# A minibinder against an Actinomycetaceae HIT family protein

The binder covered a mixed surface on this HIT family protein from Actinomycetaceae: a hydrophobic patch formed by the N-terminal helix and nearby strands and loops, bordered by acidic side chains and exposed backbone. All structures and binding effects described here were predicted by computation, and none was measured.

Target sequence: MSTIFTRIIAGEIPGEFCWKDDICVAFADINPITPGHVLLVPRREVENYWDAPTDELQHLMKVAQIIGRAQRQAFGAERSCLSIAGFDVPHLHLHLIPANSMEDIKFAHAQPATAEEIATSMQTLRQAIAAQGYAREAEASA

Starting binder, 76 residues: GIEMTEEQLEEYARRVREYLREYRRARRSGDSSPAEAIRRELLSIYRSLSPESQERLRRYAAKRGPGYAFYEIVYN

Folding the sequences together gives this model.
Amino acid sequence: MSTIFTRIIAGEIPGEFCWKDDICVAFADINPITPGHVLLVPRREVENYWDAPTDELQHLMKVAQIIGRAQRQAFGAERSCLSIAGFDVPHLHLHLIPANSMEDIKFAHAQPATAEEIATSMQTLRQAIAAQGYAREAEASA
Amino acid sequence: GIEMTEEQLEEYARRVREYLREYRRARRSGDSSPAEAIRRELLSIYRSLSPESQERLRRYAAKRGPGYAFYEIVYN
């Protein structure tokens, strides 16, 4: 029984990606707290970060750093905030959220975004990722 | 379509969280029948709703945390 994130990675359910490599993907949260809120997700179906292979966790943090820099540039955010919760989908995912205050990391403020809003924010984010030298990973996601 | 009261919205979201619990249980047990039963019930209710009530549910689920579980239930 695969998770919804595995189905998104497989293309069975639509997603707007900003990163793809052999280990992980990143795609827009369908209920973003702010524009550019993404989920960084390993291709491996592991529920909890304390159960993931160490080398994959290290890779996820490297990618999170790249995306976080891109989020600050793309959306003018003061910070890129990172959290792992995991109460909703039993598949490890890092929330990366462009943020200007503590209000921007409260999940109670999440709301559905339109397909156009998500497509626009993800194209902007892909461009910022590519500008750091990761065009391949960003373009593979387009 | 059917319009939902605030209490019915809250009950729907609670059942989505029950779906998540049964889904996790199914991953351990290999038996997805209980989770699938809840999913089918929730999808049936969703399909009976007006577009306005469907949008209200979507926003409610997003704010309550099970937005991706809700999306999974109603996608397809």

The binder's first helix faced the acidic border, where Arg24 and Arg27 formed salt bridges with target Glu47 and Glu45, respectively. Its third helix lay against target Asn31, Gln111 and Pro112. From its fourth helix, Tyr68, Tyr71 and Glu72 met the hydrophobic patch. Each candidate below was made from, and compared with, the best design so far, called the parent.

## 1. R58Y/E72W

Here R58Y/E72W lowered predicted binding. Binder Arg58 had rested on target Pro112, and binder Glu72 on target Ile4. Aromatic rings can suit such nonpolar partners, but this candidate could not be placed reliably, leaving the cause unclear. The parent was kept.

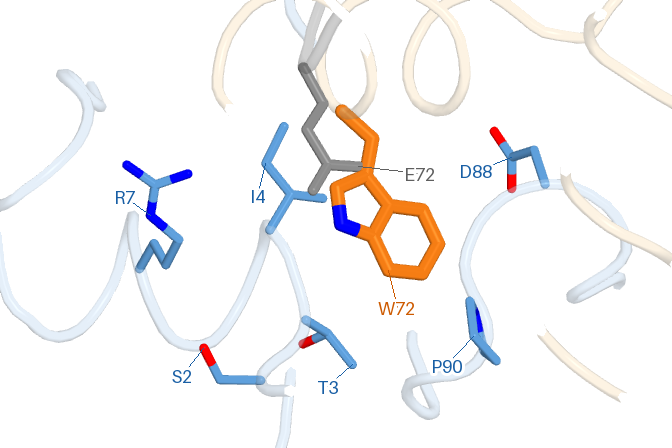
E72W, with the old side chain gray, the new one orange, and target residues including Ile4, Arg7 and Asp88 blue. Each close-up shows one of several predicted models, with close polar atoms joined by dashes; the description keeps to bonds found in a majority of the models.

## 2. Y23E/Y68F

For modelled binding, Y23E/Y68F was very harmful. Binder Tyr23 had hydrogen-bonded to the backbone of target Ser2. Binder Tyr68 had nestled against target Phe5, Ile30 and Leu39 while bonding to the backbone of Ala28 and Ile30. No dependable pose emerged. Losing the hydroxyl at 68 may have mattered, as may adding negative charge near an acidic surface.

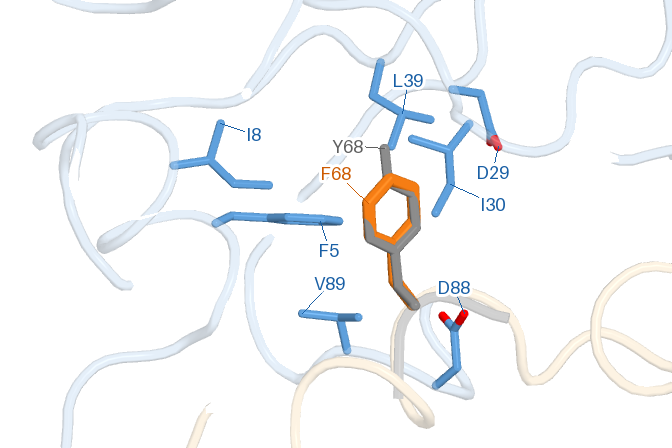
Y68F among target Phe5, Ile30, Leu39 and Val89.

## 3. A62V/K63H

With A62V/K63H, predicted affinity worsened. In the binder's third helix, Ala62 had touched target Asn31 and Pro112, and Lys63 had touched target Gln111. Branched valine is less comfortable in a helix, and histidine lacks lysine's reach, but without a trustworthy pose both explanations remained guesses.

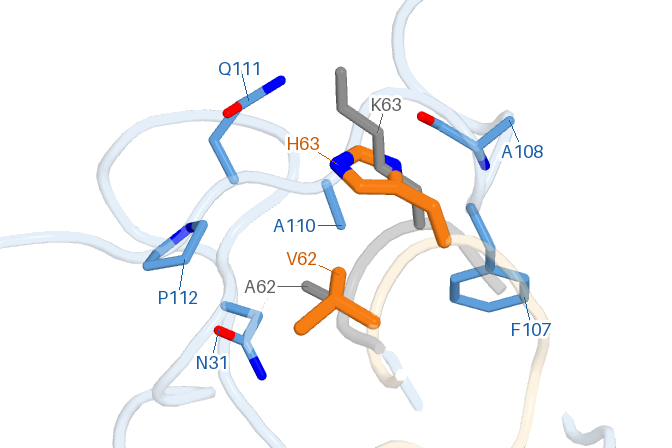
A62V/K63H near target Asn31, Gln111 and Pro112.

## 4. R59M/Y68Q

Against the parent, R59M/Y68Q was predicted to make a far poorer binder. Methionine could not reproduce binder Arg59's hydrogen bond to target Gln111, and glutamine lacked the ring that binder Tyr68 had set into the hydrophobic patch. The new geometry was uncertain. A second large loss involving Tyr68 suggested its importance, although neither candidate isolated it.

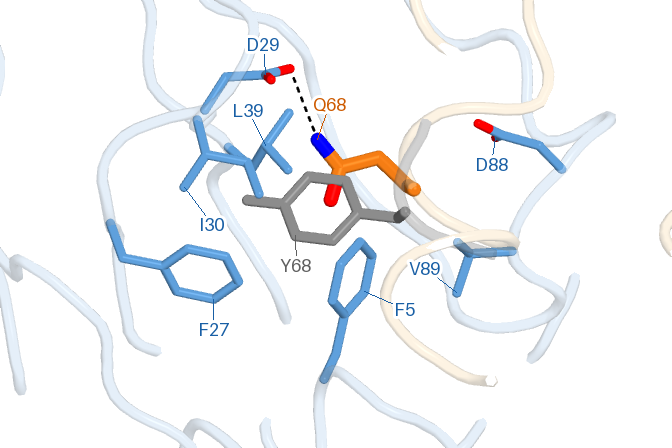
Y68Q among target Phe5, Phe27, Ile30 and Leu39.

## 5. Y23I/A62M

When Y23I/A62M was introduced, the modelled complex was about as tight as before. Binder Ile23 gave up tyrosine's contacts with target Met1, Ser2 and Pro90. Binder Met62 kept alanine's partners, reached target Ile30 and bonded through its own backbone to Asn31. Elsewhere, binder Pro66 met target Asp88, and binder Arg59 lost its hydrogen bond. Gains may have offset losses, and the parent stayed.

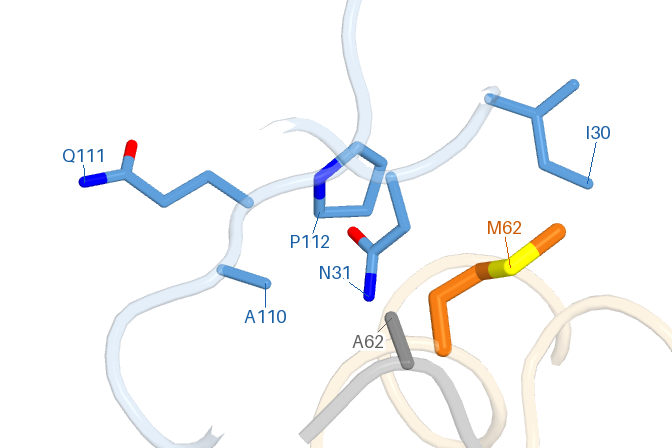
A62M beside target Ile30, Asn31 and Pro112.

## 6. R24W/R59T

After R24W/R59T, the binder showed a large loss in computed affinity. Binder Arg24 had paired with target Glu47 and hydrogen-bonded to the backbone of Gly86 and Phe87. Neutral, bulky tryptophan probably could not sustain that network, while threonine at 59 may have fallen short of target Gln111. There was no credible pose to check either idea against.

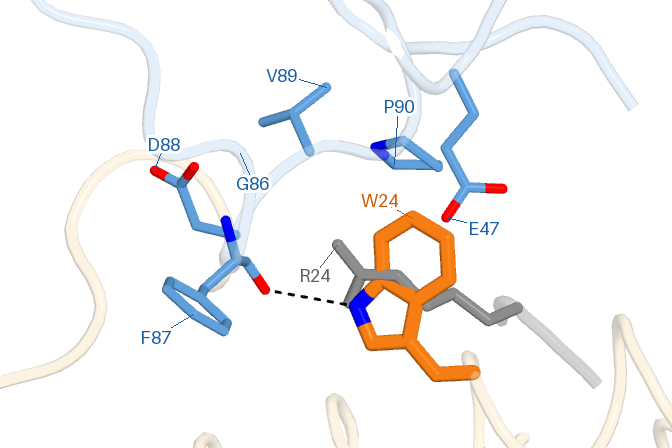
R24W near target Glu47, Gly86 and Phe87.

## 7. Y23R/A61V

Here Y23R/A61V reduced predicted binding. The swaps removed the binder ring lying against target Met1 and Pro90 and enlarged binder Ala61, which had no lasting target contact. The candidate's placement was too uncertain to explain the loss, and the starting design remained the parent.

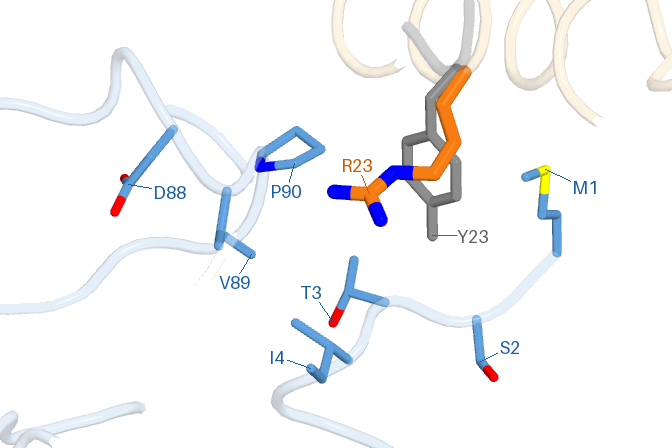
Y23R laid onto the earlier design's pose, near target Met1, Ser2 and Pro90.

## 8. I38L/R59A

For predicted binding, I38L/R59A was beneficial, and this candidate became the parent. Binder position 38, in the second helix, made no steady target contact before or after, and Ala59 only grazed target Pro112. Binder Lys63 gained contact with target Ala108, and binder Arg27 moved its backbone partner from target Met1 to Pro90, while Arg24 lost its bond to target Phe87. The binder may have settled differently, but these contacts did not clearly explain the gain.

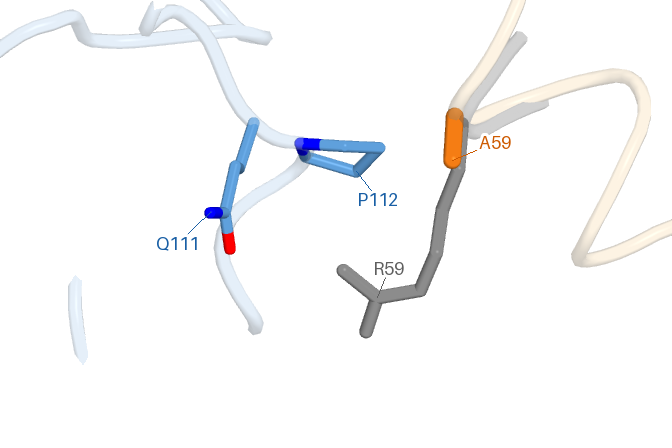
R59A beside target Gln111 and Pro112.

## 9. K63R/P66M

With K63R/P66M, computed affinity improved, and both swaps were carried forward. Binder Arg63 leaned on target Ala108 as lysine had, while binder Met66 touched target Asp88 less than proline had. Binder Arg24 regained its bond to target Phe87, though Ala62 and Gly67 lost contacts. Replacing rigid proline may have eased the start of the fourth helix, but the swaps' effects could not be separated.

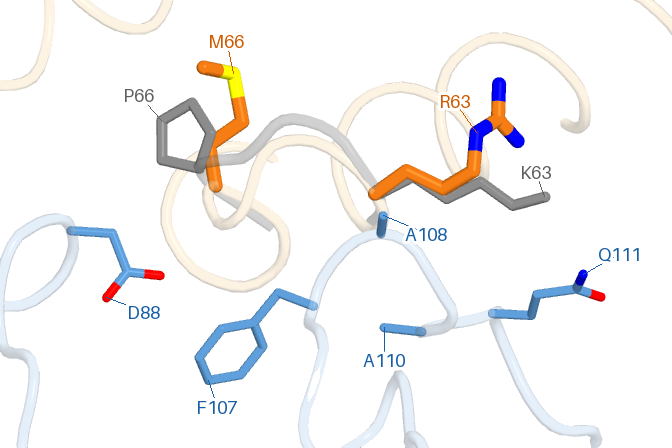
K63R/P66M near target Asp88, Phe107 and Ala108.

## 10. R24T/E72I

Against the parent, R24T/E72I was predicted to leave binding about unchanged, and it was not adopted. Binder Thr24 still touched target Pro90 but lost arginine's polar network. Binder Arg28 took over the salt bridge to target Glu47, and binder Ile72 reached target Val89 as well as Ile4. Either might have compensated.

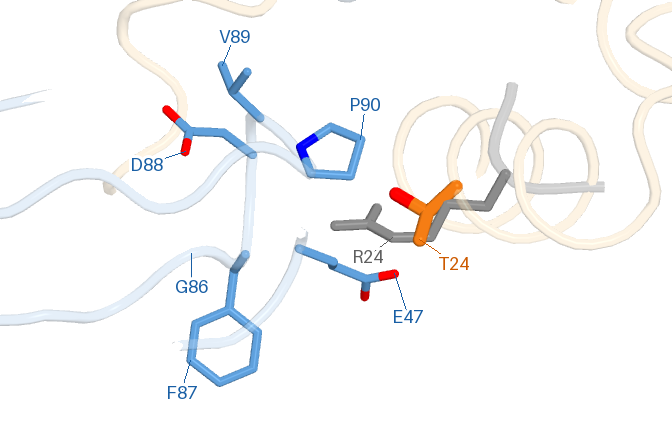
R24T near target Glu47, Phe87 and Pro90.

## 11. L9V/L20I

When L9V/L20I was introduced, the modelled complex was tighter, giving a new parent. In the binder's first helix, position 9 remained without steady target contact, and Ile20 lay against target Asp88 just as leucine had. Binder Ser32 newly met target Met1. A subtle shift in helix packing was plausible, though the contacts alone said little.

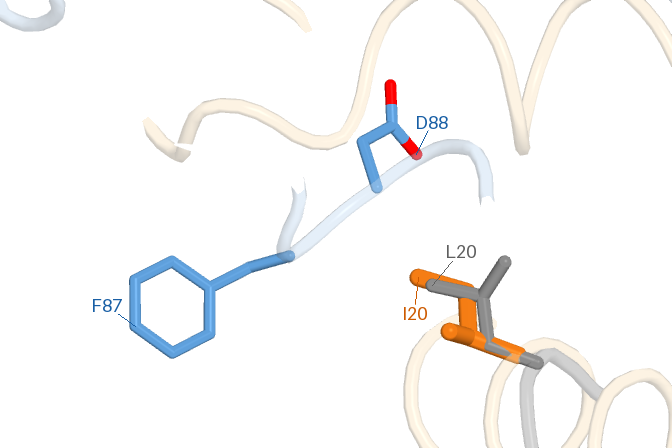
L20I beside target Phe87 and Asp88.

## 12. Y23R/Y75S

After Y23R/Y75S, the binder lost predicted affinity relative to the parent. Binder Arg23 still touched target Met1 but left Pro90 and bonded to the backbone of Asp88 instead of Ser2. Binder Ser75 merely brushed target Ile13, whereas tyrosine had covered Ile13 and Pro14. Uncovering that nonpolar spot probably contributed.

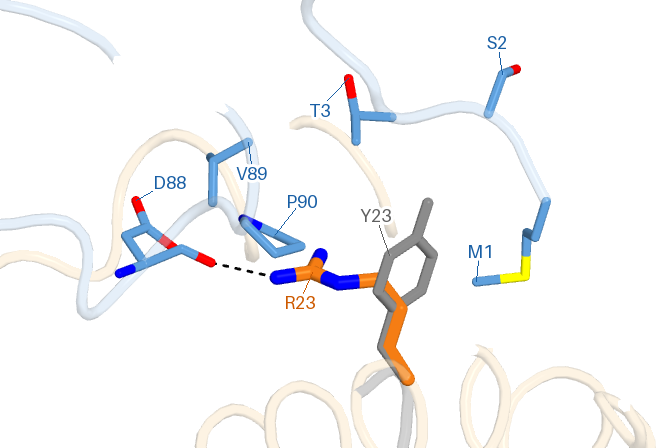
Y23R near target Met1, Ser2 and Asp88.

## 13. A62S/M66P

Here A62S/M66P sharply lowered computed binding. Serine added a hydroxyl where binder Ala62 had fitted against target Asn31 and Ala110, and proline returned to binder position 66, near target Asp88. No reliable complex was obtained. Earlier parents had accommodated proline, so serine or the combination may have been responsible for the size of the loss.

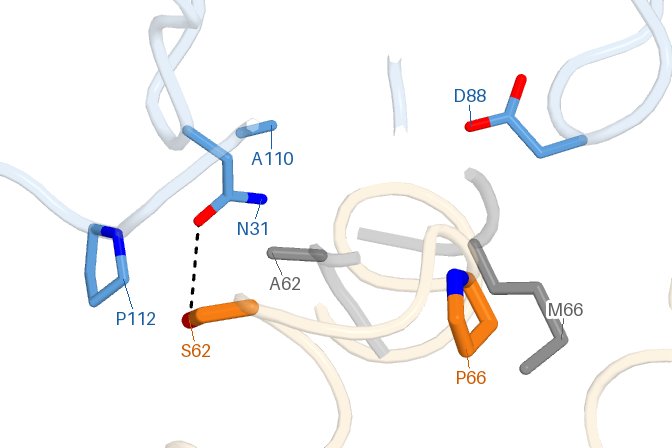
A62S/M66P near target Asn31, Asp88 and Ala110.

## 14. I20L/R63K

For modelled binding, I20L/R63K was harmful. Both swaps restored starting residues. Binder Leu20 still met target Asp88, and binder Lys63 even added hydrogen bonds to the backbone of target Ala108 and Ala110. The contacts did not explain the loss, a reminder that extra hydrogen bonds need not improve a design.

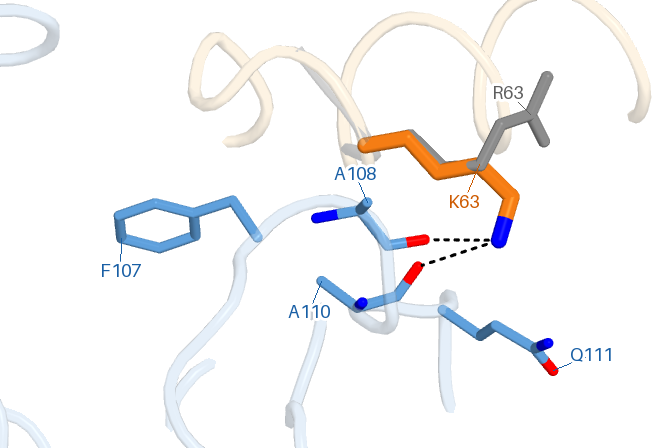
R63K beside target Phe107, Ala108 and Ala110.

## 15. E7A/Y71L

With E7A/Y71L, predicted affinity was roughly maintained, and the parent stayed. Binder position 7 had no stable target partner either way. Binder Leu71 held on to target Ile4 and Ile30 but lost Ile13, while binder Tyr68 gained target Ile8. A smaller hydrophobic side chain therefore seemed adequate at 71.

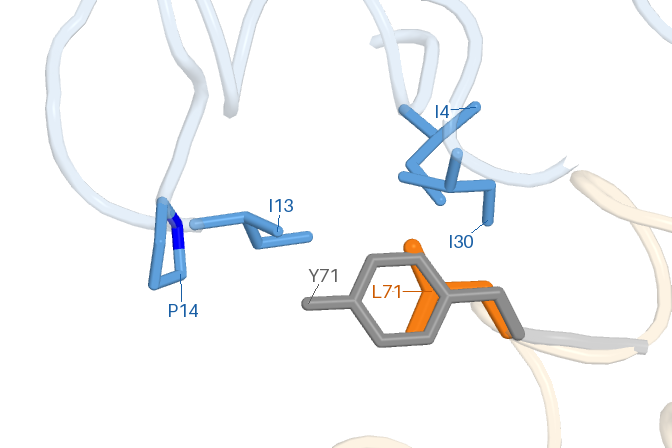
Y71L among target Ile4, Ile13 and Ile30.

## 16. Y23R/M66I

Against the parent, Y23R/M66I was predicted to give a comparable binder, and it was not carried forward. Binder Arg23 preserved the contact with target Met1 and the bond to Ser2, while binder Ile66, like methionine, only skimmed target Asp88. Tolerance of arginine here pointed toward Y75S as the liability in candidate 12, without proving it.

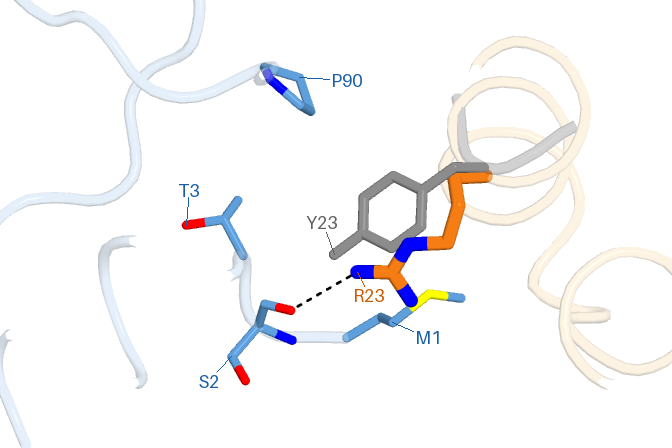
Y23R beside target Met1, Ser2 and Pro90.

## 17. R24N/G65I

When R24N/G65I was introduced, the modelled complex was much weaker. Binder Asn24 retained only target Pro90, and unlike in candidate 10, no other arginine picked up Glu47. Binder Ile65 rested on target Phe107, but replacing a loop glycine may have strained the backbone. Binder Ser32, Ala62 and Tyr68 also lost contacts.

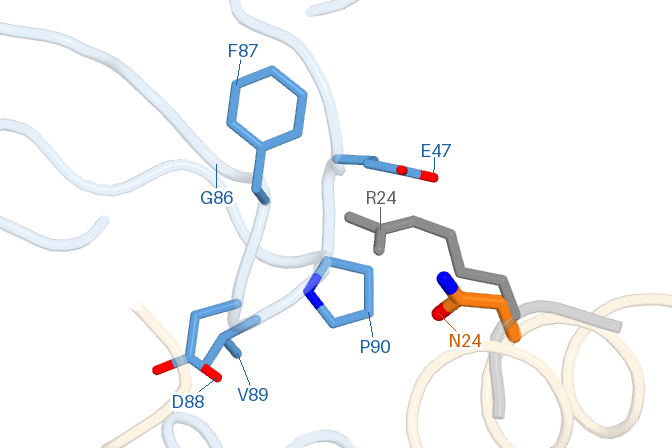
R24N near target Glu47, Gly86 and Pro90.

## 18. A62L/E72L

After A62L/E72L, the binder showed a large drop in expected affinity. Binder Leu62 added target Gln111 and Pro112 to alanine's partners, and binder Leu72 stayed on target Ile4. However, binder Tyr68 lost its bond to target Ala28 and traded Asp29 for Val89. Disturbing that tyrosine may have been costly. Size at 62 alone was an unlikely explanation, since methionine had been tolerated.

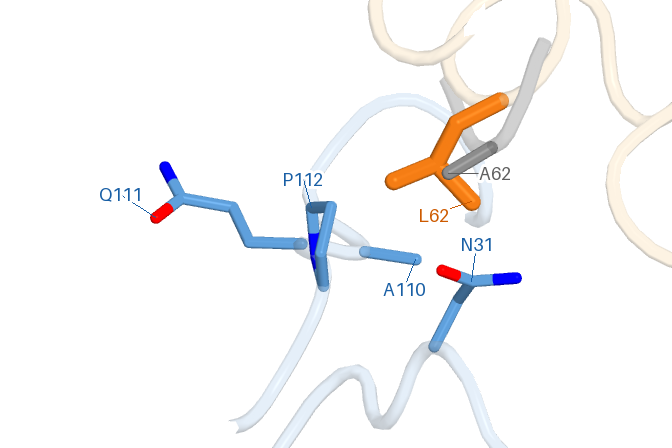
A62L beside target Asn31, Ala110, Gln111 and Pro112.

## What this target wants from a binder

The best design was candidate 11, which carried L9V/L20I/I38L/R59A/K63R/P66M. It was predicted to bind far better than the start, with a confidently modelled interface.

Final binder: GIEMTEEQVEEYARRVREYIREYRRARRSGDSSPAEALRRELLSIYRSLSPESQERLRAYAARRGMGYAFYEIVYN

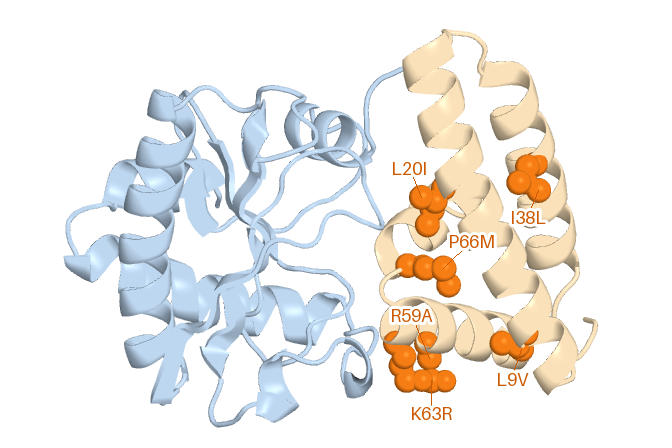
The final complex, with the target pale blue, the binder pale orange and side chains that differ from the start as orange spheres.

Because swaps came in pairs, preferences at single positions remained inferences. The predictions favored tyrosine at binder position 68, combining a ring for the hydrophobic patch with hydrogen bonds to the backbone of target Ala28 and Ile30. They also favored an arginine within reach of target Glu47, normally binder Arg24, a hydrophobic side chain at binder 71, and Tyr75 over target Ile13 and Pro14. Binder Arg27 paired with target Glu45 but was never varied.

Around that core, the predictions favored binder Ile20, Ala59, Ala62, Arg63 and Met66, together with Val9 and Leu38 away from the interface. Position 23 accepted isoleucine or arginine in some pairings. Changes to avoid, on this computed evidence, included replacing Tyr68, shrinking Tyr75 to serine, putting valine, serine or leucine at binder 62, and leaving target Glu47 without a positive partner.